Student: The target is a bacterial cytochrome d1 heme region, with this sequence: MAGRRAYLPAIGRHEVLVVDTDTWQEVGRIPVAGQPVFVMARPDGRQVWVNFAVPDYHRVQVIDTTTQKIVRTLEPGKAVLHMEFTPRGESVWISSRDDHRVSVIDTQSFATQTTLSIDSPSGIFFTSRAARLGF

The starting design is a 78-residue minibinder: MDPYERAAEAGIRRSDRFLRRDLGTTSPRAREIFRSLVLEFVETVRRNAGLLSPRDKRELLADAANFPRLVAVIPSNN

Computed backbone of the complex, before any changes:
């Protein structure tokens, strides 16, 4: 029987915290490459993707939620501001503002499926639908 | 009120609502954890403001004010 867990960026530390949402006690700390900013769960809950503040803002790390270990470090581009999964989670769209790029990455193989040249892409354009749906 | 304080207050209100409505809890510990996350997220945006365009600052502060985007709540495997 599964309980819910929350993954949180540990502000001021290079960690992602895991808390049990029944007891709200810490059940894990996952060392990461820098100061985490956003944590985004793949729709099936088996991966959490993490972006970072300066100076590590060119990186994205992937946490396997079964093991709570980093399974991949990616460098999609500078100033990663947002990550958005497709509805079934087969791909993730990642904006890299300072490299003027949106990368579409397969979440099982971690291969870049395509890149789009978009001037200074941000998270708000890609997240406007999610905000309207009440995240 | 400055935009950082405004975003933090909105984010705290949204985190309280998310706890009650989406997670079904009034746990003081949960409220403390989420409040601390909002405050520290906003302070991180403030510290990095010199590296962010005005548009990016507004977007990050809007994300903080919409709290549910700051956490990933998923089922655990036993």
């Amino acid at each position: 029987m599964a309980g819910r867990r929350a993954y949180l960026p540990a502000i001021g530390r290079h960690e992602v915290l895991v808390v049990d949402t029944d007891t709200w006690q810490e059940v894990g700390r996952i060392p990461v490459a820098g100061q985490p900013v956003f944590v985004m769960a793949r729709p099936d809950g088996r991966q959490v993707w993490v972006n970072f503040a300066v100076p590590d803002y060119h990186r994205v790390q992937v946490i396997d939620t079964t093991t709570q270990k980093i399974v991949r470090t990616l460098e999609p581009g500078k100033a990663v501001l947002h990550m958005e999964f497709t509805p079934r989670g087969e791909s993730v769209w990642i904006s890299s503002r300072d490299d003027h790029r949106v990368s579409v990455i397969d979440t099982q193989s971690f291969a870049t499926q395509t890149t789009l040249s978009i001037d200074s892409p941000s998270g708000i354009f890609f997240t406007s639908r999610a905000a309207r749906l009440g995240f | 009120m400055d935009p950082y304080e405004r975003a933090a207050e909105a984010g705290i209100r949204r985190s309280d609502r998310f706890l009650r409505r989406d997670l079904g809890t009034t746990s003081p510990r949960a409220r403390e954890i989420f409040r601390s996350l909002v405050l520290e997220f906003v302070e991180t945006v403030r510290r990095n403001a010199g590296l962010l365009s005005p548009r990016d600052k507004r977007e990050l502060l809007a994300d903080a004010a919409n709290f549910p985007r700051l956490v990933a709540v998923i089922p655990s495997n036993n």

Where do they meet?

Tutor: The binder's first two helices surround target W24 with L19, L23, A30, I33 and F34. Further along helix 2, L37 and F41 cover a nonpolar patch formed by target P9, I11, V37 and F38. Near the binder's end, A72 and I74 pair as a strand with the backbone of target Y7 and R5. All structures and binding effects here are computed predictions, not measurements.

Student: Each candidate is compared with the best design so far, the parent. What does L23Y/P68Y do?

Tutor: It ranks better and becomes the parent. In helix 1, L23 lies against target R4 and W24, with a backbone hydrogen bond to R4, whereas Y23 finds no lasting partner. Loop position 68 has none before or after. Binder F34 and L37 do gain contact with target L8, but neither change can be credited separately.

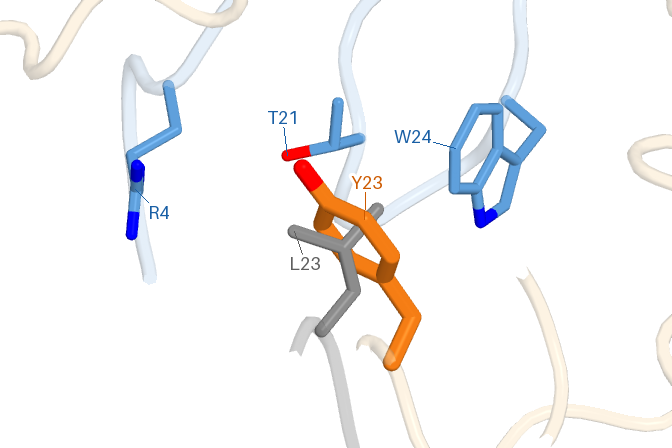
L23Y beside target R4, T21 and W24, with the old side chain gray, the new one orange and target residues blue. In every panel, a dashed line is a polar contact in that particular model; a bond that most other predictions lack is treated as absent in the text.

Student: What about Y23A/F34W?

Tutor: It ranks far worse. The calculation cannot place this binder reliably, so there are no new contacts to read. In the parent, F34 lies against target L8 and W24. Tryptophan may be too large there, though shrinking residue 23 could also matter.

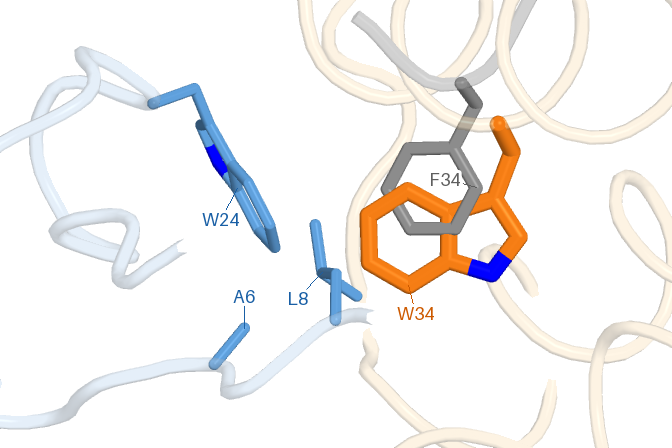
F34W with target A6, L8 and W24.

Student: How does F41I fare?

Tutor: Predicted affinity decreases sharply. This helix 2 residue still touches target I11 and V37, but the binder shifts, and its F34 and L37 lose target L8 and A10, respectively. A shorter, branched side chain may be unable to seat the helix as the flat ring does.

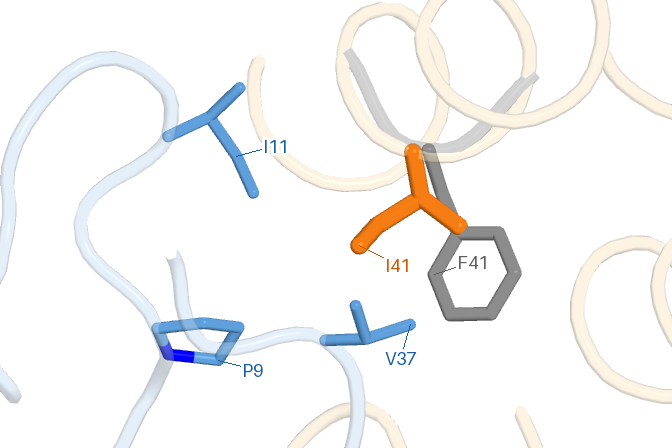
F41I near target P9, I11 and V37, with the old binder laid onto the new pose.

Student: And A30M, earlier in that helix?

Tutor: The calculation strongly disfavors it. Methionine keeps alanine's contact with target W24 and also reaches target V19. However, binder I33 and F34 come away from W24, and binder R29 loses its hydrogen bond to that residue's backbone. Alanine's small size probably lets its neighbors close around the tryptophan.

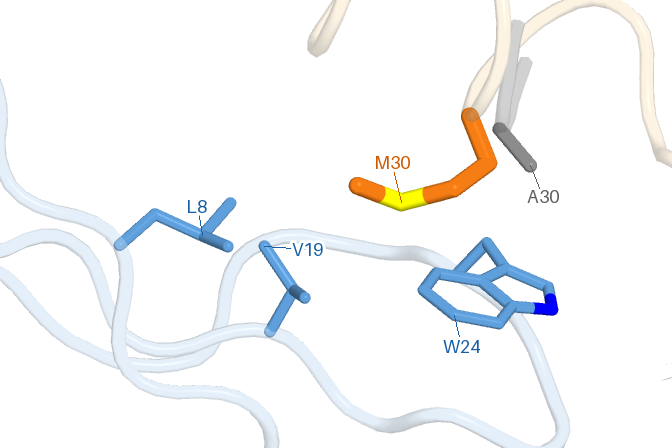
A30M among target L8, V19 and W24.

Student: What happens with V71M/A72V?

Tutor: The ranking is about the same, so the parent stays. M71 adds target A6 to the existing contact with target L8. V72, like alanine, pairs with the backbone of target Y7 and touches target V39 and A41. Some contacts with target W24 disappear elsewhere, perhaps offsetting the added packing.

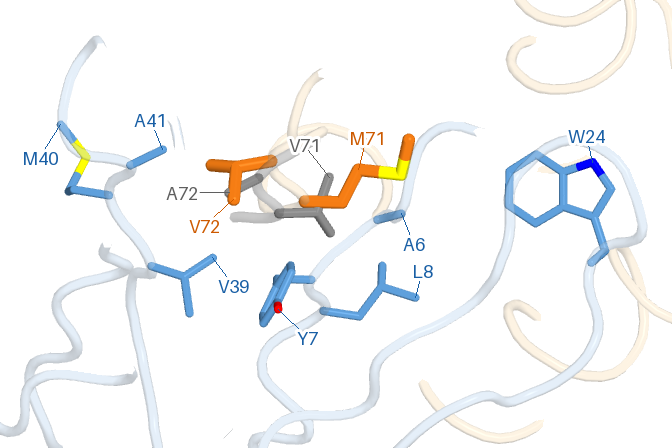
V71M and A72V with target A6, Y7, L8, V39 and A41.

Student: How does L19Y/F34I compare?

Tutor: It ranks much worse. In helix 1, tyrosine rests on target W24 as leucine does. I34, however, loses that tryptophan and only grazes target L8. Removing the phenyl ring that spans both is a plausible cause, although a cost from L19Y cannot be excluded.

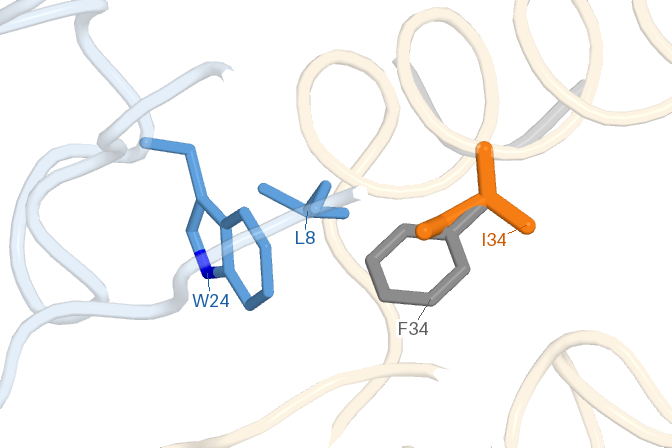
F34I beside target L8 and W24.

Student: What is the effect of L37P/E40K?

Tutor: Predicted affinity decreases. The binder repositions, with P37 keeping target L8 but losing A10. K40 touches target I11 in place of glutamate's salt bridge to target R13. Proline tends to disrupt helices, and lysine cannot form a salt bridge with arginine, so either change could be responsible.

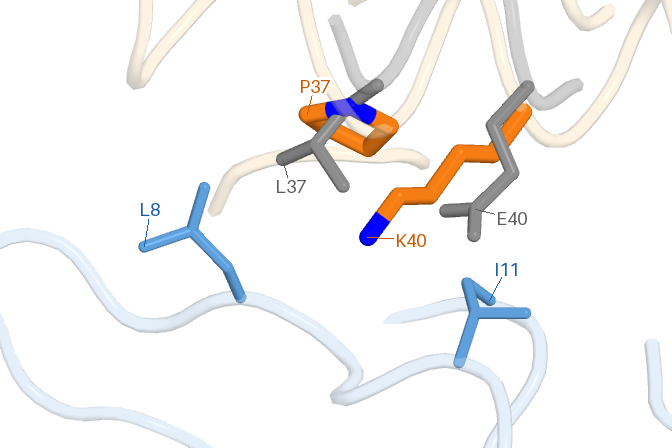
L37P and E40K near target L8 and I11, with the old binder laid onto the new pose.

Student: And L60D/A62R, in helix 3?

Tutor: This candidate is favored and becomes the parent. L60's contacts with target V37 and A53 vanish, and neither new side chain holds onto the target. Instead, binder loop residue L51 settles against target I11, V37 and A53. The benefit may be indirect, with the loop taking over surface that helix 3 vacates, but the two changes are not tested apart.

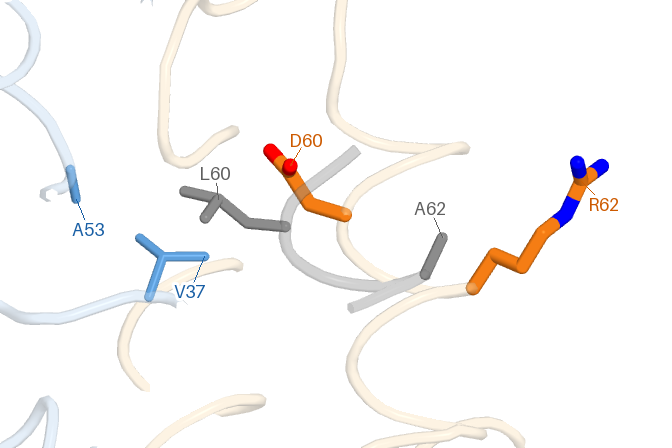
L60D and A62R with target V37 and A53.

Student: Where does Y23S/N77F rank?

Tutor: Far below the parent. In this parent, Y23 does lie against target R4, T21 and W24, and serine gives those contacts up. Binder T25 also loses target W24. At the tail, F77 reaches target G45 and R46, where asparagine has no stable partner. Losing cover around the tryptophan may be the cost, though N77F could contribute.

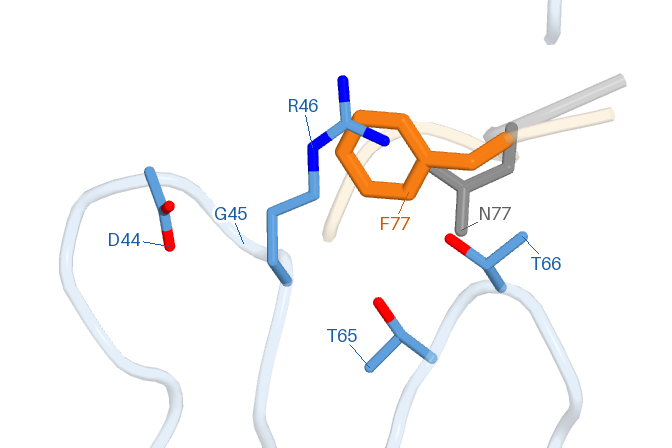
N77F near target D44, G45, R46, T65 and T66.

Student: What does E59Y do?

Tutor: Predicted affinity is essentially unchanged, and the parent is kept. Neither glutamate nor tyrosine engages the target consistently from this helix 3 position. The salt bridge between binder D56 and target R97 disappears with no evident penalty.

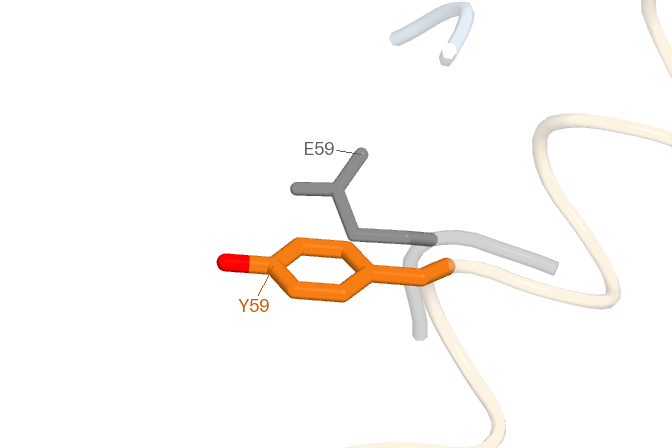
E59Y, with no target residue close enough to be drawn.

Student: What about Y23L, which restores the starting residue?

Tutor: Predicted affinity increases, making this the parent. Leucine stays against target W24 and regains the backbone hydrogen bond to target R4, while binder I33 returns to the tryptophan. Leucine seems to fit this cluster better than the bulkier tyrosine. That suggests the earlier gain comes from P68Y, although the surrounding sequence now differs.

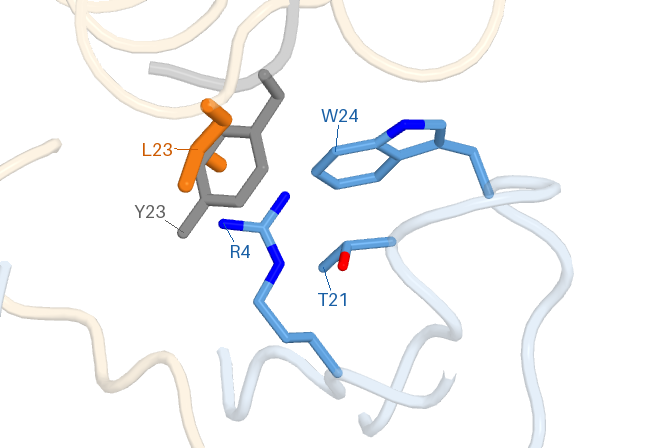
Y23L beside target R4, T21 and W24.

Student: How does V71W/I74H fare?

Tutor: It is heavily disfavored. Locally, little explains that: W71 keeps target L8 and adds A6, while H74 retains the strand contacts and adds a hydrogen bond to the backbone of target G45. But the binder shifts, and its L23 and R29 lose their hydrogen bonds to target R4 and W24. Accommodating the new rings may compromise the fit elsewhere.

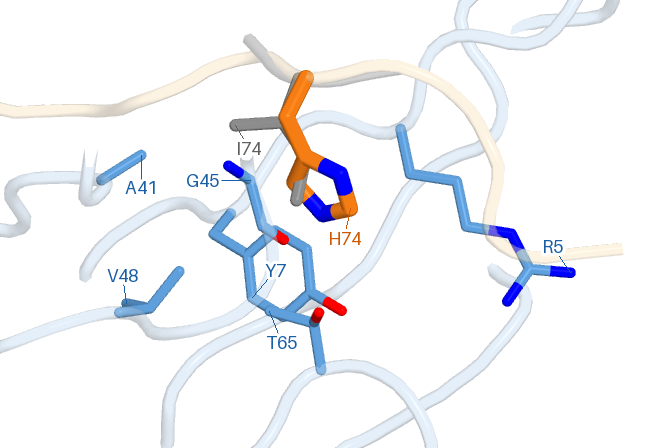
I74H with target R5, Y7, G45 and T65.

Student: And E40D/I74L?

Tutor: It ranks about level with the parent and is not kept. The shorter aspartate loses the salt bridge to target R13, but hydrogen bonds to the backbone of target I11 and G12. L74 preserves the strand pairing and the packing against target Y7 and T65, losing G45. That salt bridge therefore appears dispensable here.

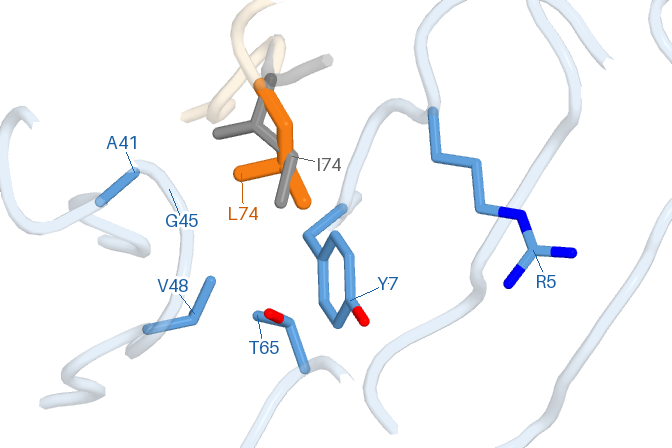
I74L near target R5, Y7, G45 and T65.

Student: What does I74L do alone?

Tutor: The ranking hardly moves, so isoleucine stays. Although the binder shifts, leucine again pairs with target R5 and touches target Y7 and T65. Either aliphatic side chain seems adequate, which also suggests that E40D is roughly neutral in the previous candidate.

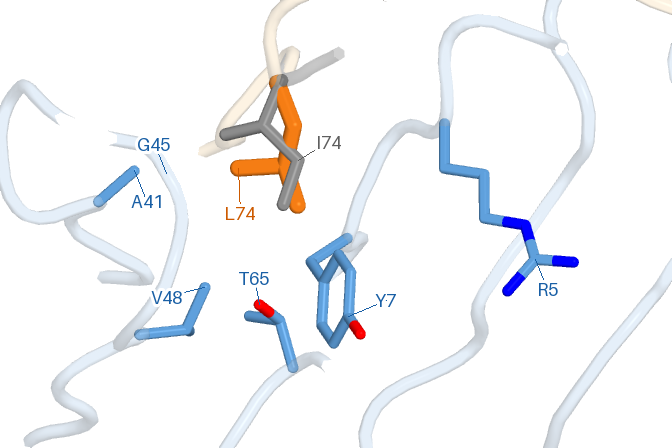
I74L among target R5, Y7, A41, G45, V48 and T65.

Student: How about D60Q?

Tutor: The calculation has no clear preference, and aspartate remains. Glutamine just brushes target A53 and V54, where aspartate makes no lasting contact. Binder D56 regains its salt bridge to target R97, while binder L51 loses its hold on target I11, A53 and V54. These effects may cancel.

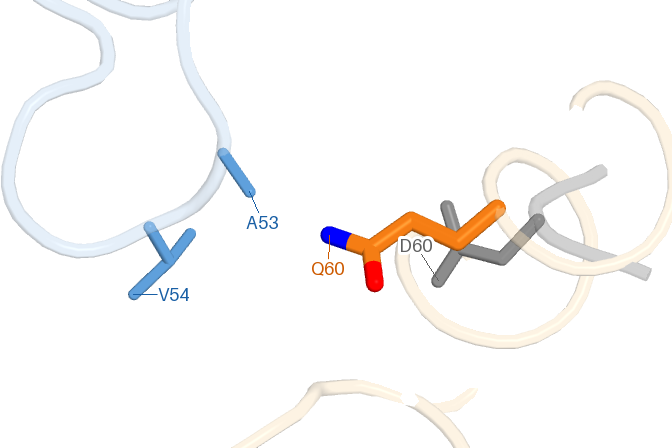
D60Q beside target A53 and V54.

Student: What happens with R69E/I74L?

Tutor: Predicted affinity stays about the same, so the parent stands. In the loop before the strand, R69 only skims target L133, and E69 only skims target F38, which may be why reversing the charge matters little. L74 keeps its backbone pairing with target R5.

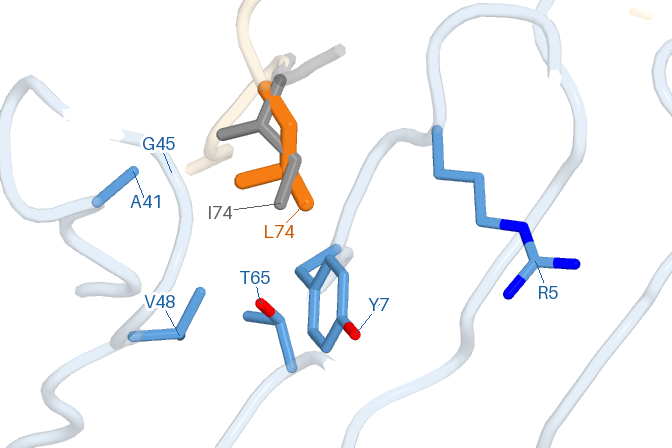
I74L with target R5, Y7 and T65.

Student: Which design is best overall?

Tutor: The one left by Y23L, which differs from the start by L60D/A62R/P68Y: MDPYERAAEAGIRRSDRFLRRDLGTTSPRAREIFRSLVLEFVETVRRNAGLLSPRDKREDLRDAANFYRLVAVIPSNN

It ranks far better than the starting design, and its interface is predicted with confidence. None of the three new side chains contacts the target steadily, so any contribution they make is probably through the binder's shape or placement.

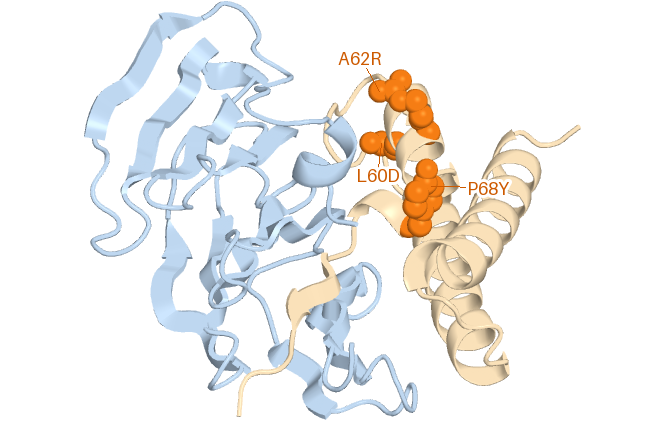
The final complex, with the target pale blue, the binder pale orange and side chains that differ from the start as orange spheres.

Student: So what does this target want from a binder?

Tutor: The predictions favor a snug, mostly nonpolar enclosure for target W24, built from binder L19, L23, I33 and F34, with a hydrogen bond from R29. Leucine is preferred to tyrosine at 23, and small alanine to methionine at 30. Phenylalanine is the safest choice at 34, although its replacements appear only alongside other changes.

Along helix 2, they favor keeping L37 against target L8, A10 and L17, and the ring of F41 against target I11 and V37. Either acidic residue serves at 40. Binder L51 and L52 extend the nonpolar contact to target A53 and L81, while position 60 can be polar. The binder's strand pairs through the backbones of 72 and 74, with isoleucine or leucine at 74.

The calculation disfavors crowding position 30 or trading the ring at 41 for isoleucine. Paired changes also argue, less directly, against very small residues at 23, proline at 37 with lysine at 40, and rings at both 71 and 74. An added local contact is no assurance of higher predicted affinity, especially when the fit around target W24 loosens.